# Reading a minibinder interface on a phage minor tail protein

The starting design is a 68-residue, four-helix minibinder that sits mostly against the strands of its target, a minor tail protein from an unclassified Caudoviricetes phage. All structures and binding outcomes here come from computer models, not measurements.

Target: MRKRAGMRIAADMMNDNSIDEQTSSGLQLEDDFSFLSFRGEKVNGVTSLSITLEYVGSGITATAEGNIGDAIVGFLPEGWWPPEQITSYFGKSDDSDGSFTVQTTGRILLKTMNNNAVLDSGQLVFLAVMWISENN

Starting design: SEEMVRRLSNSEPFQFMAQFFLKFYRRGRERGMSDEEIIEEFWRRAGKGLTYDLFKRLALRYLRRVFQ

This is the structural model for those sequences.
């Protein structure tokens, strides 16, 4: 017996990798970001998400203090929104990184990068975030 | 709970986050930070969606697996 891909598994009677809910679709993106992968999983009331994108815009340069202004990435699908605004960490295909937020409406915004860092066209952006939720 | 920690540790998005944590952890050790200092700092930057206790348990489990 059985584990079916995409099926929520309430108990470990079958194996060690139970997931209550998952998605890999429904991410909406702004024009400056191109889709590569998206995975959301819900396990025991914890939502976790991973997203890989290619930046295809004209470039973003952080200030000496790390500020980039709000750069809208896109929106998470309904059912995968946090109960409150959450800040997390994103990586880039070079050795720099930064912070992003997810709003309660699913909106994803890049907020900071390392001081003076540049996000160039063609670079990959790696976002990960987790939160406790009873209904997301 | 111990089962929650185990289940979360096996999820794909957790493995993705763990790679960011490992990079941050290695930098922290090079700067002389303790494990506890590194875990708390990363929690403040990326883990506040979880309680500190849960985040710390996940981080310590991961470090044991990587550095045995």

In helix 1, the binder's M4, R7 and L8 cover target V43, N44 and V46, with R7 also pairing with target D20. Helix 2 lays P13 against target R39, E41, S48 and L49, then F16, M17 and F20 across target S50, Y89, G91 and F126 through M130. Its E12 forms a salt bridge with target R39, while K23 and R27 reach the target's acidic D95/D97 patch.

Further along the binder, F42 meets target Y89, G49 makes a backbone hydrogen bond with target I132, and L50 rests on target M130 and W131. Each mutant is made from, and compared with, the best design so far, which I call the working design.

## P to W at position 13 and F to M at position 20

Against the working design, this pair is predicted to bind far worse. The mutant has no reliable docked arrangement, so there are no new contacts to read. Tryptophan may crowd the binder P13 site by target E41 and S48, while methionine removes the F20 ring from target Y89 and F126. Either could be responsible.

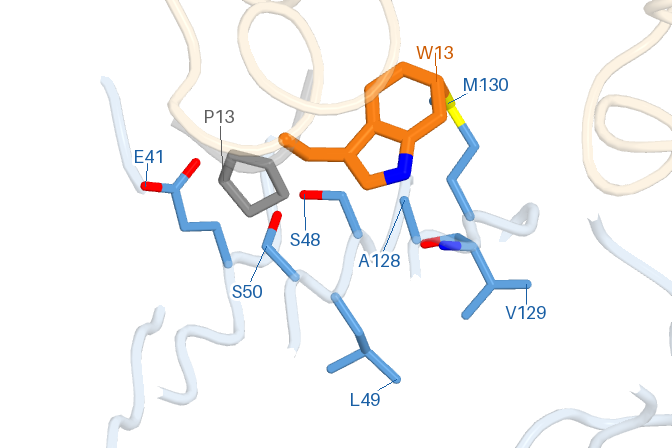
P to W at position 13, with the old side chain gray, the new one orange and target residues blue, including E41, S48, L49 and S50. Dashes in these pictures mark polar contacts in a single prediction; some don't hold up in repeat predictions, and the text doesn't count them.

## E to D at position 36

This mutation is likely neutral for binding. Neither side chain makes a lasting target contact from this spot in helix 3, and shortening it preserves the negative charge. The working design keeps E36.

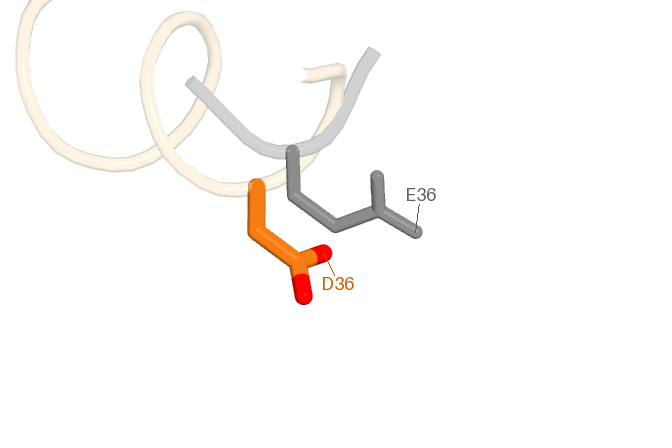
E to D at position 36, with no target residue near enough to draw.

## M to A at position 17 and L to F at position 50

This variant's predicted binding is worse. Binder M17 spans target A128, V129 and M130, whereas alanine reaches only M130. In the binder's loop, F50 keeps target M130 and trades W131 for V46 and I132.

Binder S11 gains a hydrogen bond to target E41, but binder F20 loses target Y89 and K23 loses its bond to the target D95 backbone. Thinner packing under helix 2 is a plausible cause, though the mutations cannot be separated. Neither is kept.

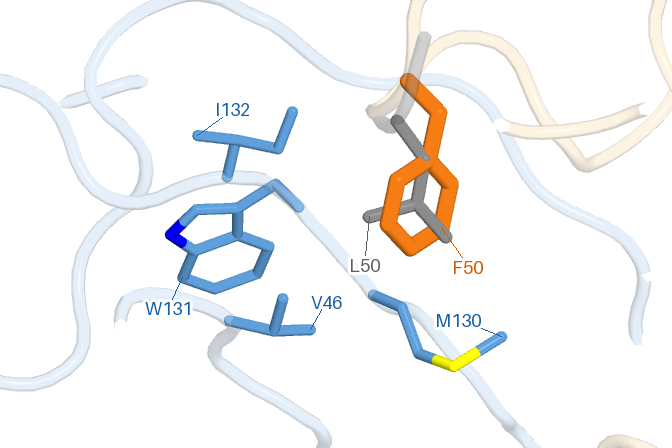
L to F at position 50, with target V46, M130, W131 and I132.

## W to H at position 43

The prediction says to drop this one, as it binds worse. Neither residue holds a steady target contact, so the interface offers no explanation. The large tryptophan in helix 3 may help support the binder's own fold.

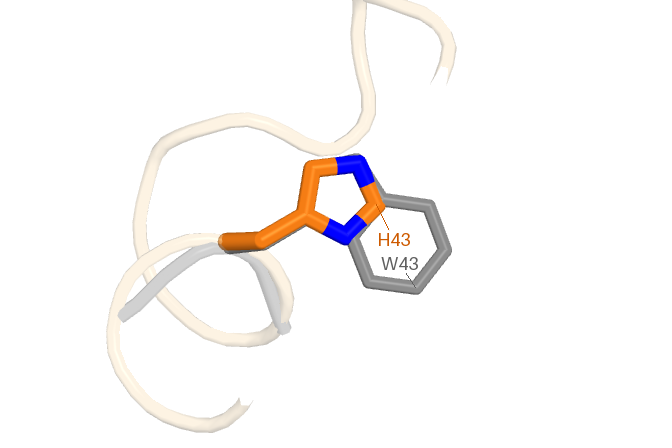
W to H at position 43, with no target residue in drawing range.

## L to P at position 54

For predicted binding, this mutation is severely detrimental. Binder L54 only grazes target V46, yet the mutant cannot be placed with confidence. Proline lacks the backbone NH used in helical hydrogen bonding, so distortion of helix 4 seems a likelier cause than losing that marginal contact.

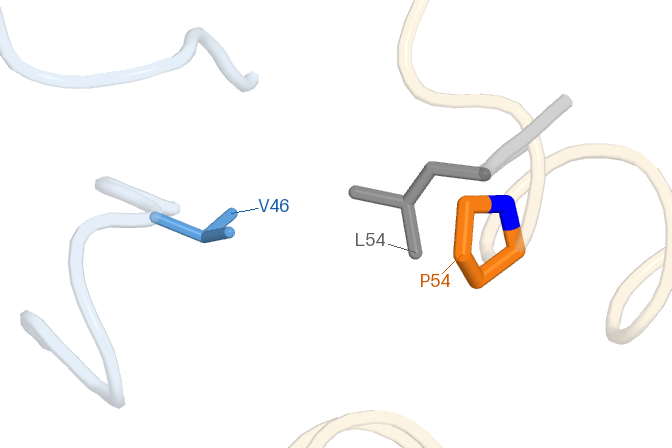
L to P at position 54, beside target V46.

## P to R at position 13

Compared with the working design, the predicted result is far worse. Binder P13 nestles against target R39, E41, S48 and L49, and with arginine no dependable complex emerges. Target E41 might look like a charge partner, but R39 is also close, and a long, charged chain probably fits poorly in place of a compact ring.

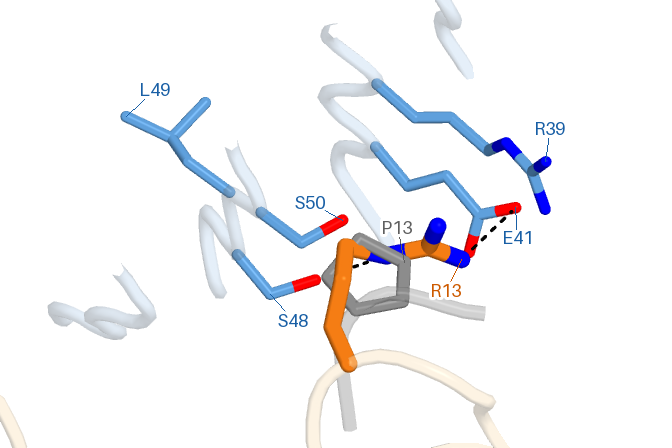
P to R at position 13, with target R39, E41, S48, L49 and S50.

## E to Y at position 12

Tyrosine here is likely neutral for binding. Binder E12 pairs with target R39 but also sits near the like-charged target E41. Y12 gives up both the attraction and the repulsion, leaning on R39 and making a backbone hydrogen bond to E41, while binder N10 picks up target M13. These changes may roughly cancel, and E12 stays.

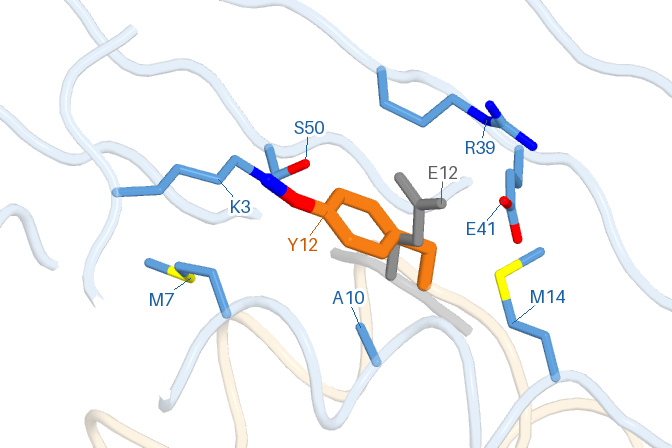
E to Y at position 12, with target residues including M14, R39, E41 and S50.

## R to P at position 27

This variant is judged far worse in predicted binding. The salt bridge from binder R27 to target D97 is no longer possible, and the model finds no convincing placement. Proline probably also disrupts helix 2, so the result cannot tell us what the salt bridge alone is worth.

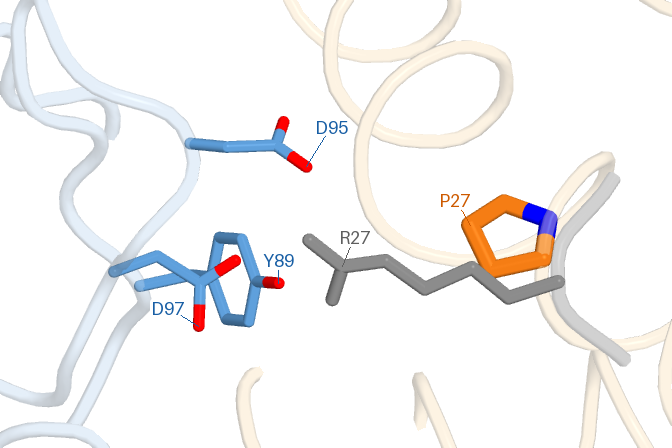
R to P at position 27, laid onto the earlier design's pose, with target Y89, D95 and D97.

## M to F at position 17 and F to Y at position 67

This pair is a keeper, with better predicted binding. Binder F17 retains methionine's contacts with target A128 and M130, though not V129. Position 67, in helix 4, has no lasting target contact before or after. Binder A46 now meets target Y89, and binder E3 comes near the like-charged target D16.

A rigid ring filling the hydrophobic patch is an attractive explanation, but neither mutation is tested alone. Both enter the working design.

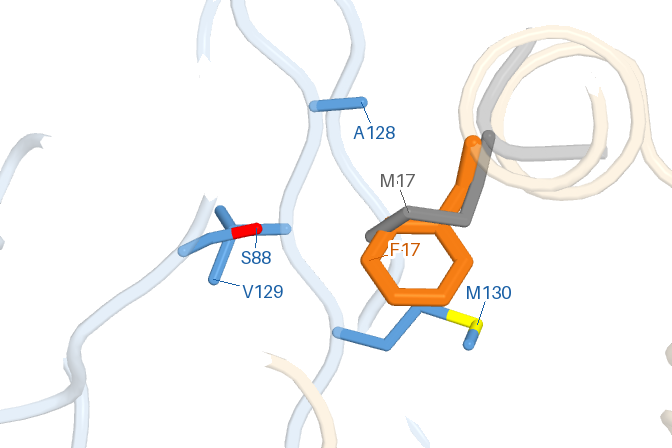
M to F at position 17, with target S88, A128, V129 and M130.

## L to F at position 8

For binding, this mutation is predicted to be detrimental. Binder L8 lies on target V43 and V46, while the ring keeps V46 and reaches toward S48 and M130. Binder F55 gains target M130, but binder L50 loses target V46 and R6 loses a salt bridge to target D16. The extra bulk seems to disturb neighboring contacts, and L8 stays.

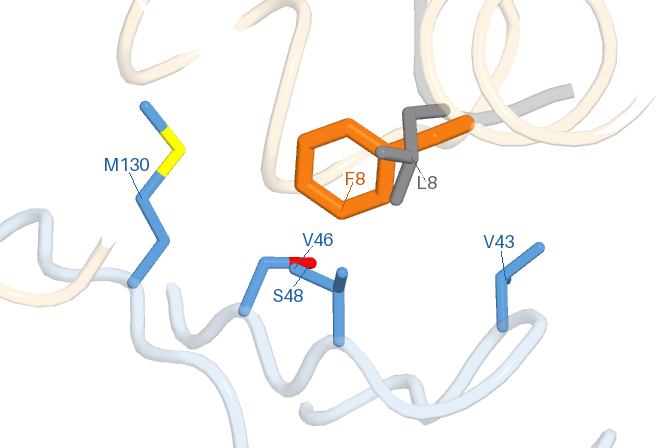
L to F at position 8, with target V43, V46, S48 and M130.

## A to M at position 59

Relative to the working design, predicted binding is better, so M59 is carried forward. This helix 4 position has no steady target contact with either side chain. Binder S11 gains a hydrogen bond to target E41, while K23 loses its salt bridge to target D95 and binder A46 leaves target Y89. Those shifts don't explain the gain, which might come from packing within the binder.

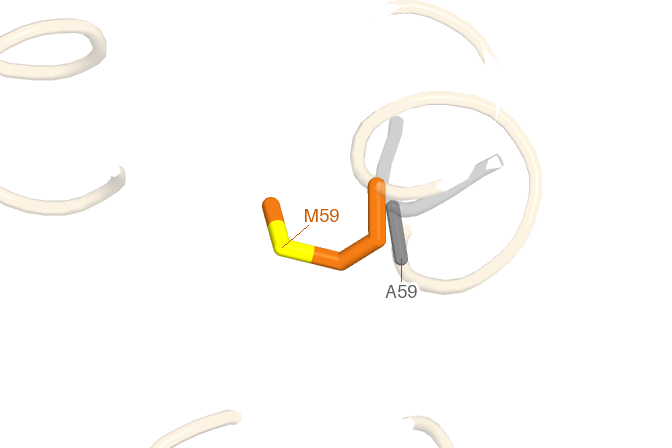
A to M at position 59, with no target residue close enough to show.

## L to Y at position 54

This mutation is likely neutral for binding. Tyrosine turns leucine's glancing touch on target V46 into real packing, and binder F55 gains target M130, without a clear benefit. The position apparently accepts a larger side chain, which fits the idea that proline's problem lies in the backbone. L54 is retained.

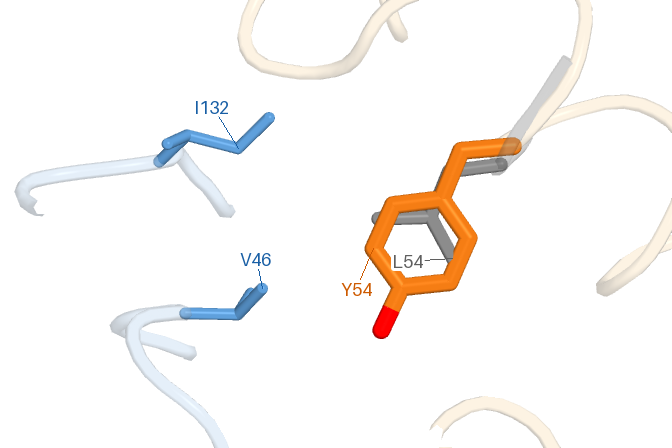
L to Y at position 54, with target V46 and I132.

## L to Y at position 8

The modeled binding of this variant is far worse. Binder L8 rests on target V46 in the working design, and tyrosine extends to S48 and M130. As with phenylalanine, binder F55 gains target M130 while binder L50 loses target V46. Both rings probably crowd this spot, and the hydroxyl may add the cost of burying a polar group.

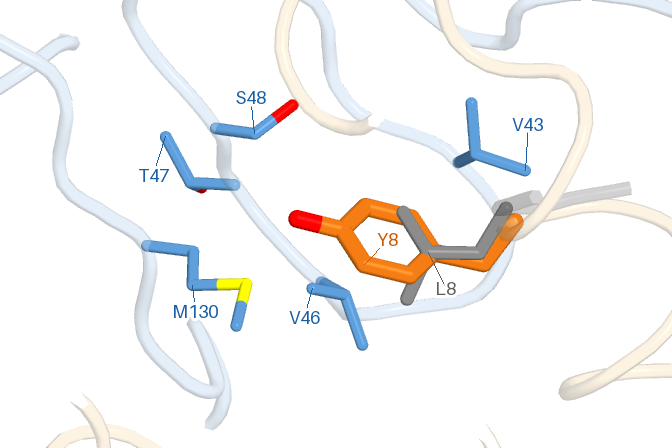
L to Y at position 8, with target V43, V46, T47, S48 and M130.

## P to D at position 13

This is one to drop, with far worse predicted binding. Aspartate keeps proline's packing partners and adds a salt bridge to target R39 and hydrogen bonds to target S50 and the E41 backbone. Binder K23 also regains its salt bridge to target D95.

However, the new carboxylate sits near the negative charge of target E41 and probably has to shed water. Together with the arginine result, this suggests the site prefers a compact, uncharged residue, and proline's rigidity may matter too.

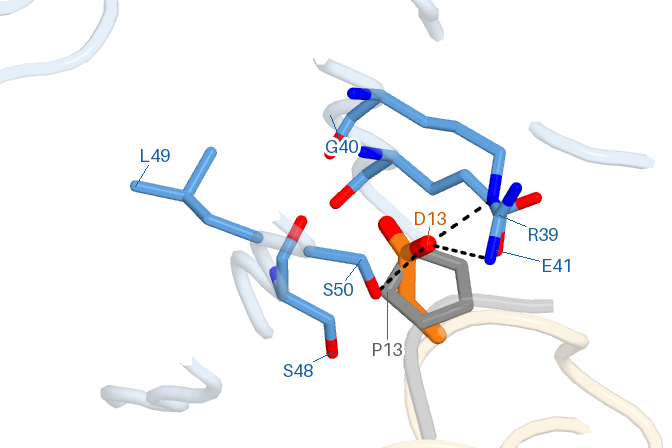
P to D at position 13, with target R39, G40, E41, S48, L49 and S50.

## S to G at position 11

For predicted binding, this mutation is neutral. The binder's loop loses its hydrogen bond to target E41, which glycine only brushes. Meanwhile binder R7 bonds to the target N17 backbone and binder F16 gains target L127. The serine's bond appears dispensable or compensated, and the working design is unchanged.

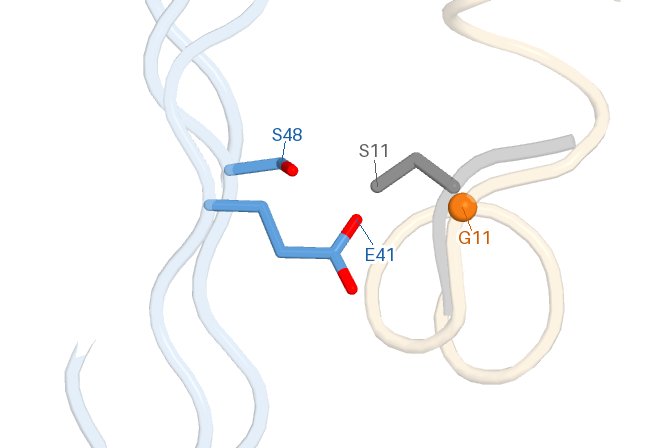
S to G at position 11, with target E41 and S48.

## R to H at position 7 and L to I at position 50

Against the working design, this pair is predicted to be far worse. Binder R7 hydrogen bonds to target S18 and N44, pairs with D20 and lies against V43. The shorter, mostly neutral histidine keeps only the N44 bond.

Binder I50 holds target M130 and W131 but swaps V46 for I132, and binder F55 gains target M130. Losing arginine's network is a plausible cause, but the isoleucine may share the blame.

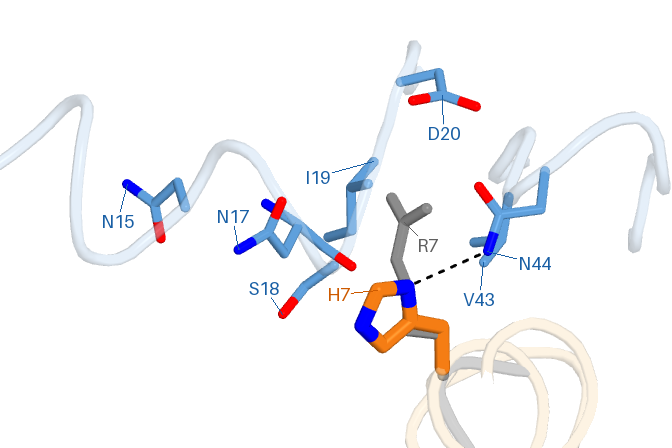
R to H at position 7, with target residues including S18, D20, V43 and N44.

## F to M at position 16

Methionine here is likely beneficial for binding, and it is kept. It touches the same target residues as phenylalanine: S50, F126 and A128. Binder P13 gains target S50 and K23 recovers its salt bridge to target D95, while binder S11 and E12 lose hydrogen bonds to target E41. The flexible side chain may let helix 2 settle more comfortably on the strands.

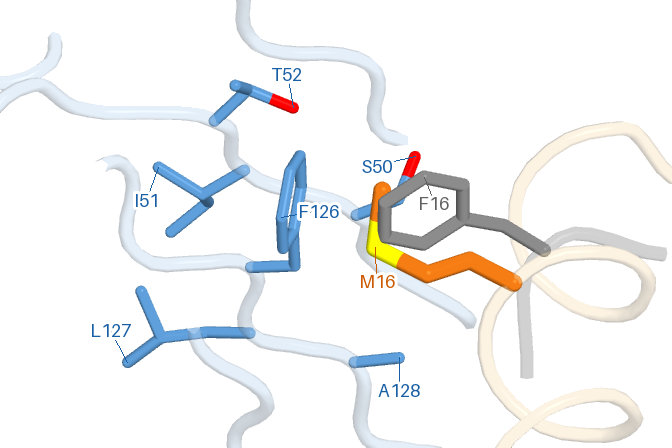
F to M at position 16, with target S50, I51, T52, F126, L127 and A128.

## The resulting design and what the target wants

The best design carries F to M at position 16, M to F at position 17, A to M at position 59 and F to Y at position 67. It is predicted to bind far better than the start, with a confidently modeled interface.

Final design: SEEMVRRLSNSEPFQMFAQFFLKFYRRGRERGMSDEEIIEEFWRRAGKGLTYDLFKRLMLRYLRRVYQ

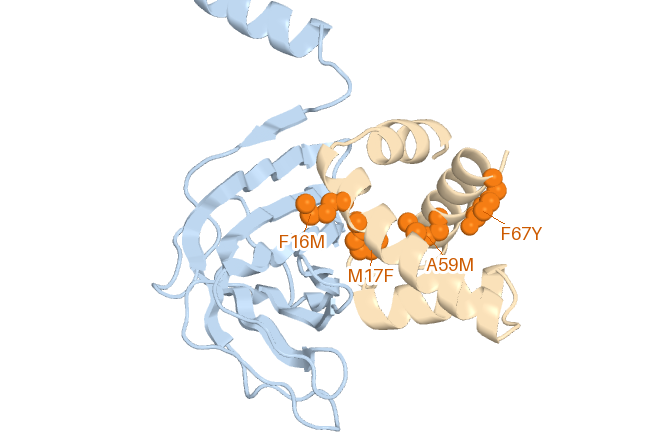
The whole final complex, with the target pale blue, the binder pale orange and side chains that differ from the start as orange spheres.

The predictions favor a hydrophobic helix 2 face over target Y89, F126, A128 and M130. That means flexible methionine at binder position 16 and phenylalanine at 17 and 20, although the latter two positions are only varied alongside other mutations. Compact proline is favored at binder position 13, and leucine over an aromatic ring at 8.

Around that core, the favored design keeps binder R7 by target N44, K23 and R27 by the target's acidic loop, the G49 backbone bond to target I132, and L50 on target M130 and W131. Binder positions 11, 12 and 36 tolerate the replacements tried. Away from the interface, W43 and M59 are preferred, perhaps for the fold.

The models argue against charge at binder position 13, aromatic bulk at 8, and proline at helical positions 27 and 54. They also caution against choosing a side chain just because it makes more contacts, since those can come with weaker predicted binding.